User: My target is the type I-E CRISPR-associated protein Cse2/CasB from Lactobacillaceae.

Target sequence: DISNDPTGRPTYAETAIYAALRCYAIHQQAVEESVYAQSFSKDKTKNPEGVTFFNALAGLRTNDETRVALDRRVQALLASRNLANTFKSITQLTRILKSSNRELKVDYARLAQDLFLFETSFEMANRICLKWGQQYYWQPSKEASNSEDKN

Starting minibinder: MSIEEFVKKLKEVAKGIAESIIDAYEEYGPESLEDRAEVVRAVLAAQAFFIKAFEEEEEEEEE

In silico complex, binder last:
């Protein structure tokens, strides 16, 4: 019942859409090529052009000088169920991603879907945060986390 | 980049966002014409907002 807007508008979709587009706009600023692409491919013989938002952040974990601070920000986000704080954290993480100058394309449509679902219930927010954690700690290279897996 | 290039790219993201949220309705509840219309309205409003914000930023740089 805390998820409903008595005015009858679908406030969950509206806020998720604005948050995702804001992040896209921040990322796209001063970049010639699009920073948006789908993170899945309809044709299973082809690799997807984009990655999920948290998978993109995972790529930044290779920088030992900044990894601890990045992990701390993401861990705080994953522990939060406060919608406003989550949106603010994702916006700040987008600024970090943009400043990294990596040439990744991010699936901002999937981010919008995740944020929409996050708003719908406590159970769904838990599922979304778990999914984000799995994406953030995904290992695209075995060298990056060999010893941590064993301990 | 130009305003025309930004608008083109923004529309692609906005379309993807609308489609992905509508897909979520299909998975987690019955889809209705009202819900779909609300998503489209919200996407178009957000799109217009960010186009205007881009235009205002260019005017500040010119001056």
């Amino acid at each position: 019942d805390i998820s409903n807007d008595p005015t009858g508008r679908p406030t969950y979709a509206e806020t998720a859409i604005y948050a995702a587009l804001r992040c896209y706009a921040i990322h796209q600023q001063a970049v010639e090529e699009s920073v948006y692409a789908q993170s899945f491919s309809k044709d299973k013989t082809k690799n997807p052009e984009g990655v999920t938002f948290f998978n993109a952040l995972a790529g930044l974990r290779t920088n030992d000088e900044t990894r601890v601070a990045l992990d701390r920000r993401v861990q705080a986000l994953l522990a939060s169920r406060n919608l406003a704080n989550t949106f603010k954290s994702i916006t700040q993480l987008t600024r970090i991603l943009k400043s990294s100058n990596r040439e990744l394309k991010v699936d901002y449509a999937r981010l919008a879907q995740d944020l929409f679902l996050f708003e719908t219930s406590f159970e769904m927010a838990n599922r979304i945060c778990l999914k984000w954690g799995q994406q953030y700690y995904w290992q695209p290279s075995k060298e990056a986390s060999n010893s941590e897996d064993k301990n | 980049m130009s305003i025309e290039e930004f608008v083109k790219k923004l529309k692609e993201v906005a379309k993807g966002i609308a489609e992905s949220i509508i897909d979520a309705y299909e998975e987690y509840g019955p889809e209705s014409l009202e819900d779909r219309a609300e998503v489209v309205r919200a996407v178009l409003a957000a799109q217009a907002f960010f186009i205007k914000a881009f235009e205002e930023e260019e005017e500040e740089e010119e001056e």

How does this design sit on it?

Advisor: The structures and binding changes here are all computed, not measured. The binder uses two helices. On the first, Val13, Ile17 and Ile21 cover a hydrophobic patch that includes the target's own Ile17, Leu21, Ala112 and Phe116, while binder Ala24 and Tyr28 reach target Leu117. On the second, Phe50 rests against target Tyr18, Leu21, Arg22 and Ala25. This design is our initial reference, meaning the best so far, on which each mutant is built.

User: Does Ile17Tyr/Ala45Gly/Phe50Glu/Glu57Asp improve recognition of the target?

Advisor: No, predicted recognition worsens sharply, and the mutant cannot be placed reliably. Binder Ile17 sits among target Ile17, Leu21, Ala109 and Ala112, where tyrosine may be too bulky. Glutamate at 50 also replaces a well-packed ring with a charge. Either could explain the loss, though neither is isolated.

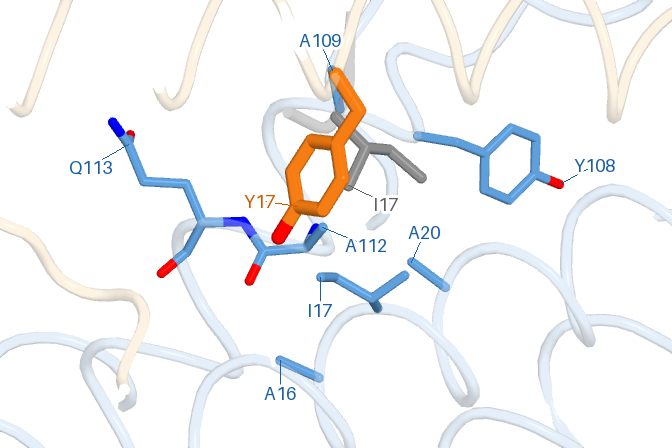
Ile17Tyr overlaid on the reference pose near target Ile17, Ala109 and Ala112, with the old side chain gray, the new one orange and target residues blue. In every panel, a dashed line is a polar contact in that particular model; the discussion ignores those that don't recur across predictions.

User: Before I order Ser20Asn/Glu38Lys, does it hurt binding?

Advisor: No, it is predicted to be essentially neutral, so the reference stays. Binder Asn20 still touches target Ala109 but lacks serine's hydrogen bond to that residue's backbone. Binder Lys38 gives up glutamate's contact with target Pro10. Neither interaction appears essential.

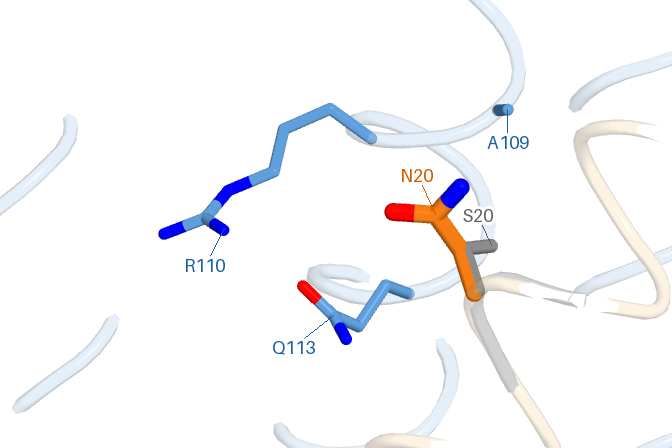
Ser20Asn beside target Ala109, Arg110 and Gln113.

User: Does Val13Met/Ile17Asn/Asp23Thr/Ala24Arg impair binding?

Advisor: Yes, modelled binding is severely impaired, with no dependable pose. Asparagine at 17 would bring a polar amide into the hydrophobic patch, probably without partners to replace the water it sheds. Arginine at 24 may also crowd target Gln113, Phe116 and Leu117, where the reference fits just a methyl group.

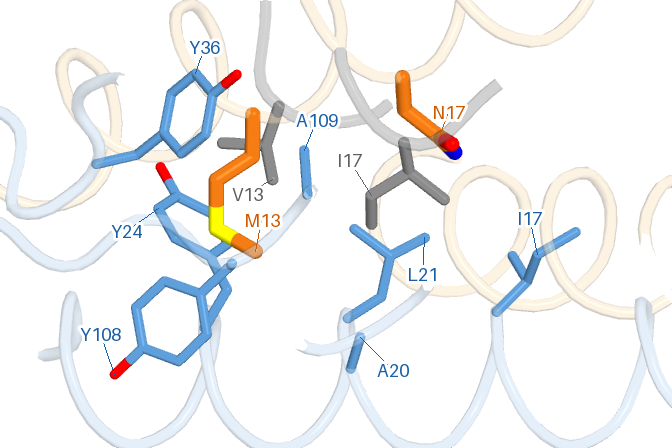
Ile17Asn and Val13Met overlaid on the reference pose near target Ile17, Leu21, Tyr24 and Tyr36.

User: My colleague thinks Ile21Met/Ala46Asp binds more poorly than the reference. Is that true?

Advisor: Yes, far more poorly in the prediction. Binder Met21 keeps target Phe116 and reaches Ala13, but loses isoleucine's contacts with target Ile17 and Ala112. Binder Asp46 gains a hydrogen bond to target Tyr18, yet puts a charge where alanine grazed target Ile17 and Leu21. Poorer packing and a partly buried charge may outweigh that bond.

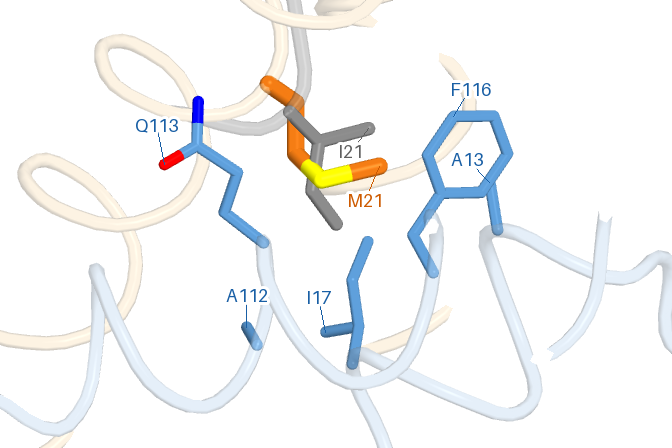
Ile21Met among target Ala13, Ile17, Ala112 and Phe116.

User: Suppose someone swaps in Phe6Ile/Tyr25Trp/Ala45Met/Phe50Ser. Is that an upgrade?

Advisor: No, a large predicted downgrade. Binder Ser50 retains only target Leu21, losing the ring's contacts with Tyr18, Arg22 and Ala25. That is the likeliest cause, although the edits come together. Binder Trp25 meets target Phe116 as tyrosine did, and binder Ile6 and Met45 make no lasting contact.

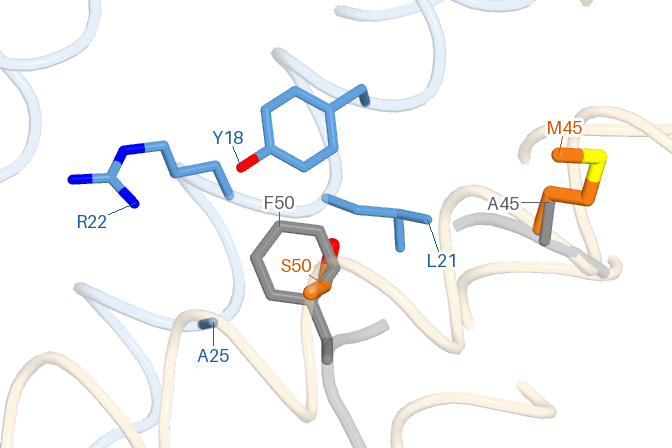
Phe50Ser and Ala45Met with target Tyr18, Leu21, Arg22 and Ala25.

User: Does Met1Ser/Phe50Trp confer better recognition?

Advisor: No, computed recognition worsens. Binder Trp50 holds target Leu21, Arg22 and Ala25 but loses Tyr18, so the larger ring may fit less well. Binder Ser1 also drops methionine's contact with target Gln28, which could contribute.

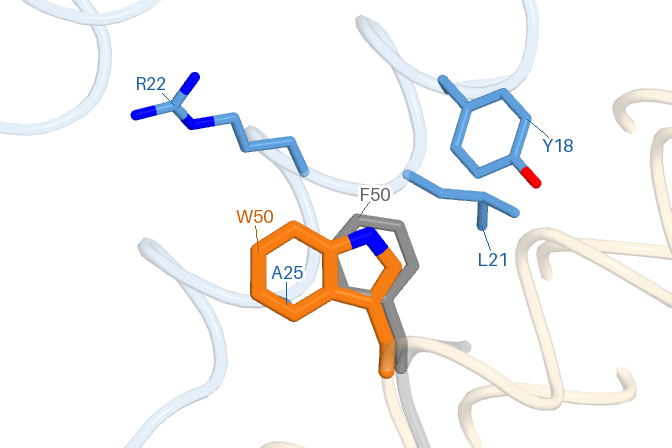
Phe50Trp beside target Tyr18, Leu21, Arg22 and Ala25.

User: Before Ile17Val/Ser20Pro goes on the order sheet, does it hurt binding?

Advisor: Yes, predicted binding suffers badly, and no trustworthy complex emerges. Valine only trims a carbon from binder position 17. Proline lands within the first helix, where Ser20 hydrogen-bonds to target Ala109 and Gln113. Lacking a backbone NH, proline tends to disrupt helices, making it the stronger suspect.

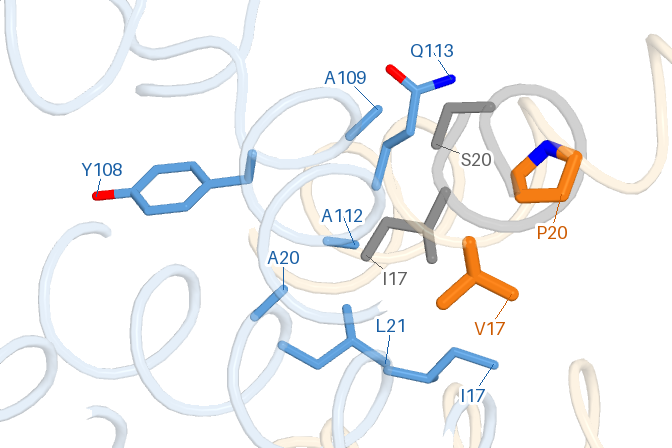
Ile17Val and Ser20Pro overlaid on the reference pose near target Ile17, Ala109, Ala112 and Gln113.

User: Does Ile21Tyr/Ala46Tyr impair binding?

Advisor: Yes, it is expected to impair binding greatly. Binder Tyr46 gains contacts with target Glu14, Ile17 and Tyr18, but binder Tyr21 keeps only target Phe116, and binder Ala24 loses target Phe116 and Leu117. The bulky rings may prop the first helix out of position.

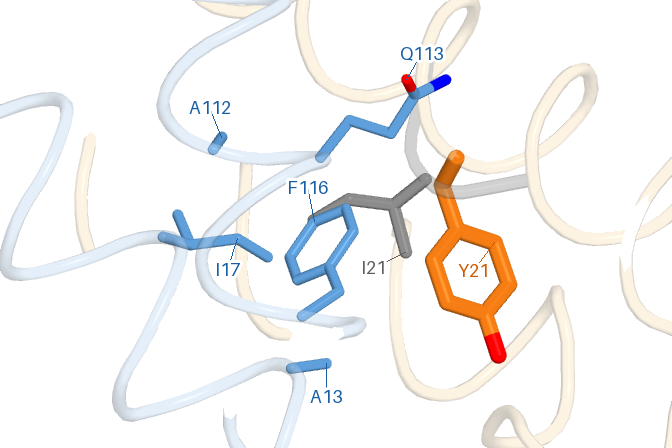
Ile21Tyr with target Ile17, Ala112 and Phe116.

User: Is my colleague right that Phe6Tyr/Tyr25Ser binds more poorly than the reference?

Advisor: No, it is predicted to bind more strongly, and it becomes the reference. Binder Tyr6 brushes target Tyr24, Ala25 and Gln28, where phenylalanine brushed only Tyr24. Binder Ser25 still touches target Phe116, so that contact needs no ring. Binder Met1 gains target Glu32, while binder Glu38 loses target Pro10. These small shifts do not clearly explain the gain.

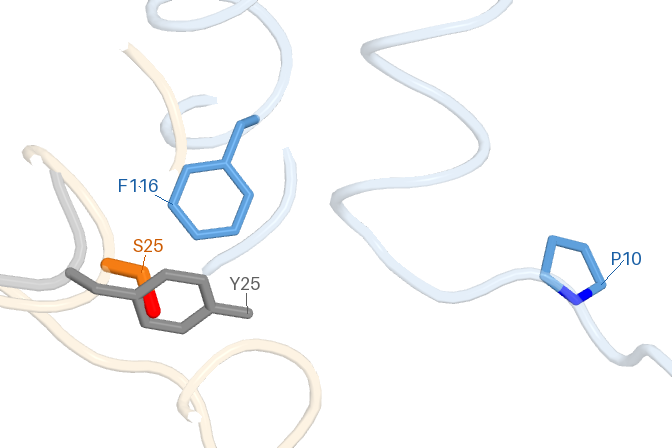
Tyr25Ser with target Pro10 and Phe116.

User: Would swapping in Glu12Asp/Ile21Val/Val39Phe/Phe49Glu be an upgrade?

Advisor: No, a steep computed downgrade, with the binding arrangement left uncertain. Valine shortens binder residue 21, which spans target Ile17, Ala112 and Phe116, and glutamate at 49 removes a ring from target Tyr18. Phenylalanine at 39 may also crowd target Ala13 and Ile17. Their effects cannot be separated.

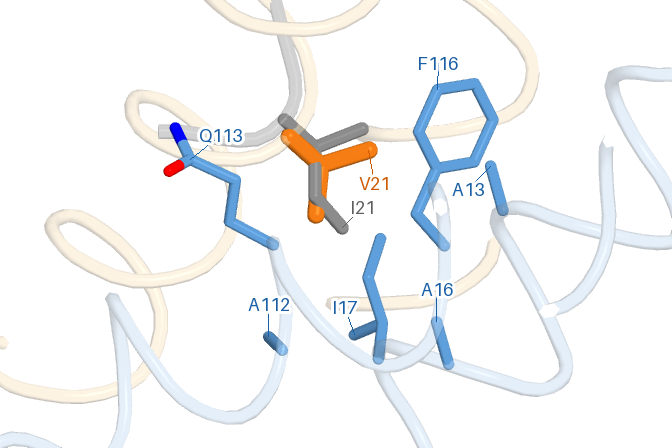
Ile21Val near target Ile17, Ala112 and Phe116.

User: Does Ser20Leu/Ala24Thr/Ala42Ile/Phe50Arg improve recognition?

Advisor: No, predicted recognition is much worse, and there is no reliable structure to inspect. Arginine at 50 probably cannot reproduce phenylalanine's packing, and it would bring positive charge near target Arg22. Branched threonine at 24 may also fit poorly against target Gln113, Phe116 and Leu117.

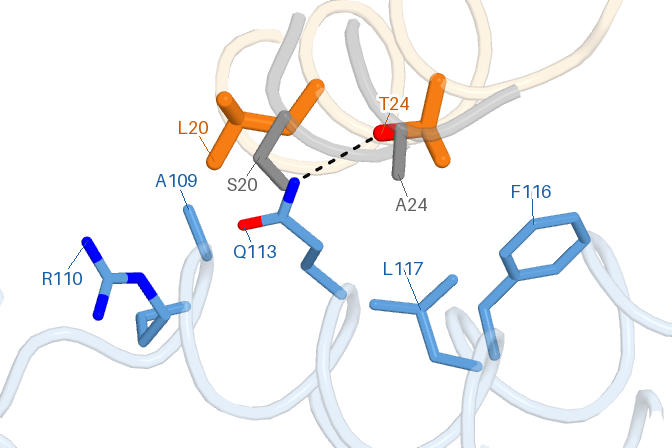
Ala24Thr and Ser20Leu with target Ala109, Gln113, Phe116 and Leu117.

User: Before I order Ile17Lys/Ser25Lys/Tyr28His/Pro30Leu, does it hurt binding?

Advisor: Yes, modelled binding suffers heavily, and the mutant finds no convincing placement. Lysine at 17 would bury a charge in the hydrophobic patch, a plausible cause given that the mutants with tyrosine or asparagine there also fare badly. Histidine at 28 may additionally weaken packing against target Leu117 and Met124.

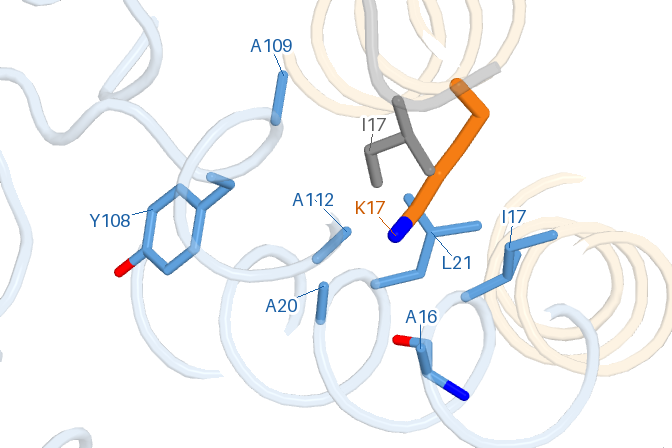
Ile17Lys overlaid on the reference pose near target Ile17, Leu21, Ala109 and Ala112.

User: Does Ser25Ala/Ala42Val impair binding?

Advisor: No, predicted binding is about the same, and the reference stays. Binder Ala25 still meets target Phe116, suggesting the serine hydroxyl is dispensable. Binder Val42 keeps target Glu14 and adds target Ile17, while binder Phe50 loses target Tyr18, so gain and loss may cancel.

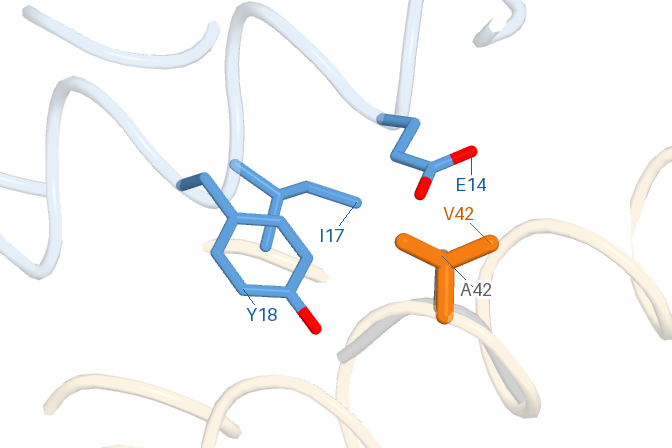
Ala42Val beside target Glu14, Ile17 and Tyr18.

User: My colleague expects Ser20Ala/Glu57Ala to bind more poorly than the reference. What is your opinion?

Advisor: Computed binding is comparable, so neither edit is kept. Binder Ala20 loses the side-chain hydrogen bond to target Ala109 but still lies against it, and keeps its backbone hydrogen bond to target Gln113. As with asparagine, serine's bond seems optional. Binder Glu57 only skims target Gln29, leaving alanine little to lose.

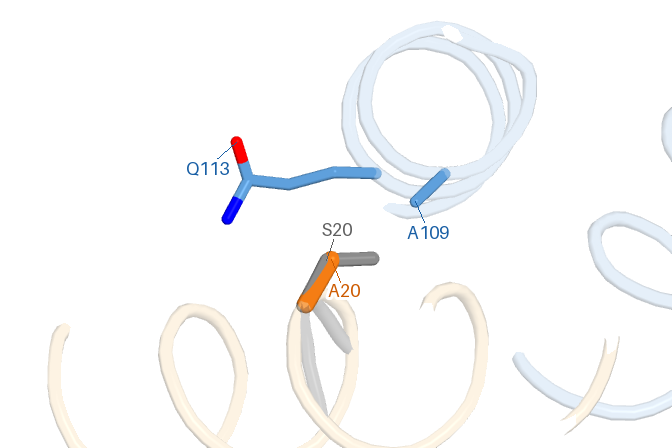
Ser20Ala beside target Ala109 and Gln113.

User: Suppose someone swaps in Ile17Val/Ser25Gln/Glu31Ser/Ala42Ile. Would that be an upgrade?

Advisor: Yes, a predicted upgrade, and it becomes the reference. Binder Ile42 reaches target Ile17 as well as Glu14, extending the hydrophobic packing. Binder Val17 releases target Leu21 but keeps Ile17, Ala109 and Ala112. Binder Gln25 still touches target Phe116, and binder residue 31 remains off the interface.

Ile42 may help, but valine there makes similar contacts in a neutral mutant, so no single edit earns the credit. Val17 and Ile42 each appear in earlier losing mutants, which suggests their companion edits drive those losses.

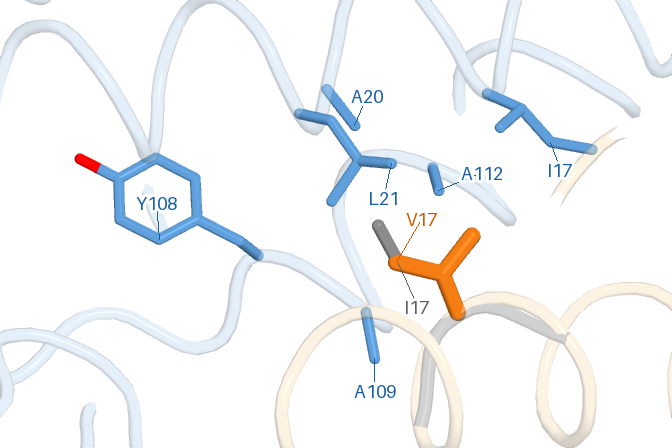
Ile17Val among target Ile17, Leu21, Ala109 and Ala112.

User: Does Met1Tyr/Ala14Ile/Ala24Leu/Glu57Ala confer improved recognition?

Advisor: No, predicted recognition falls steeply. Binder Leu24 touches the same target residues as alanine, but binder Gln25 loses target Phe116 and binder Tyr28 loses target Met124, as though leucine wedges that end of the helix away. Binder Ile14 also presses on target Leu21, and binder Tyr1 trades target Gln28 and Glu32 for Ala30, so the cause may be shared.

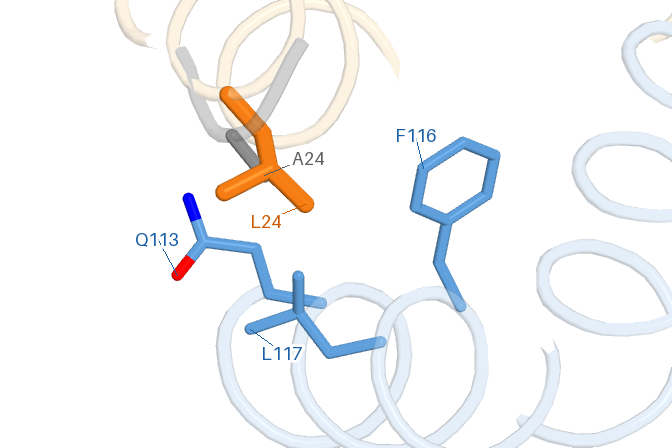
Ala24Leu against target Gln113, Phe116 and Leu117.

User: Which design is best overall?

Advisor: The one carrying Phe6Tyr/Ile17Val/Tyr25Gln/Glu31Ser/Ala42Ile, which is predicted to bind far better than the start, with a confidently modelled interface.

Final sequence: MSIEEYVKKLKEVAKGVAESIIDAQEEYGPSSLEDRAEVVRIVLAAQAFFIKAFEEEEEEEEE

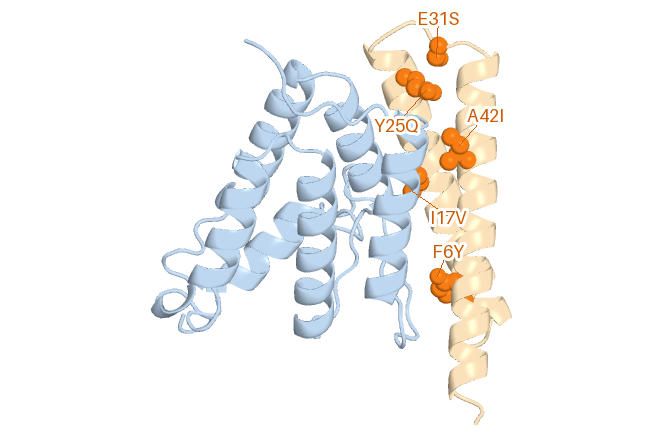
The final complex, with the target pale blue, the binder pale orange and side chains that differ from the start as orange spheres.

User: What does this target want from a binder?

Advisor: The predictions favor closely fitted hydrophobic side chains, though with every mutant combining edits, each preference is an inference. On the binder's first helix, that means valine or isoleucine at 17 and isoleucine at 21, against target Ile17 and Ala112, flanked by binder Val13 and Tyr28. Position 24 does best as alanine. On the second helix, they favor phenylalanine at 50, against target Tyr18, Leu21, Arg22 and Ala25, with binder Phe49 alongside, a small residue at 46, and room for valine or isoleucine at 42.

Binder position 20 accepts serine, alanine or asparagine, and 25 accepts serine, alanine or glutamine. The predictions disfavor polar or charged residues at 17 and 50, replacing Ile21, added bulk at 24 or 46, and proline within the first helix.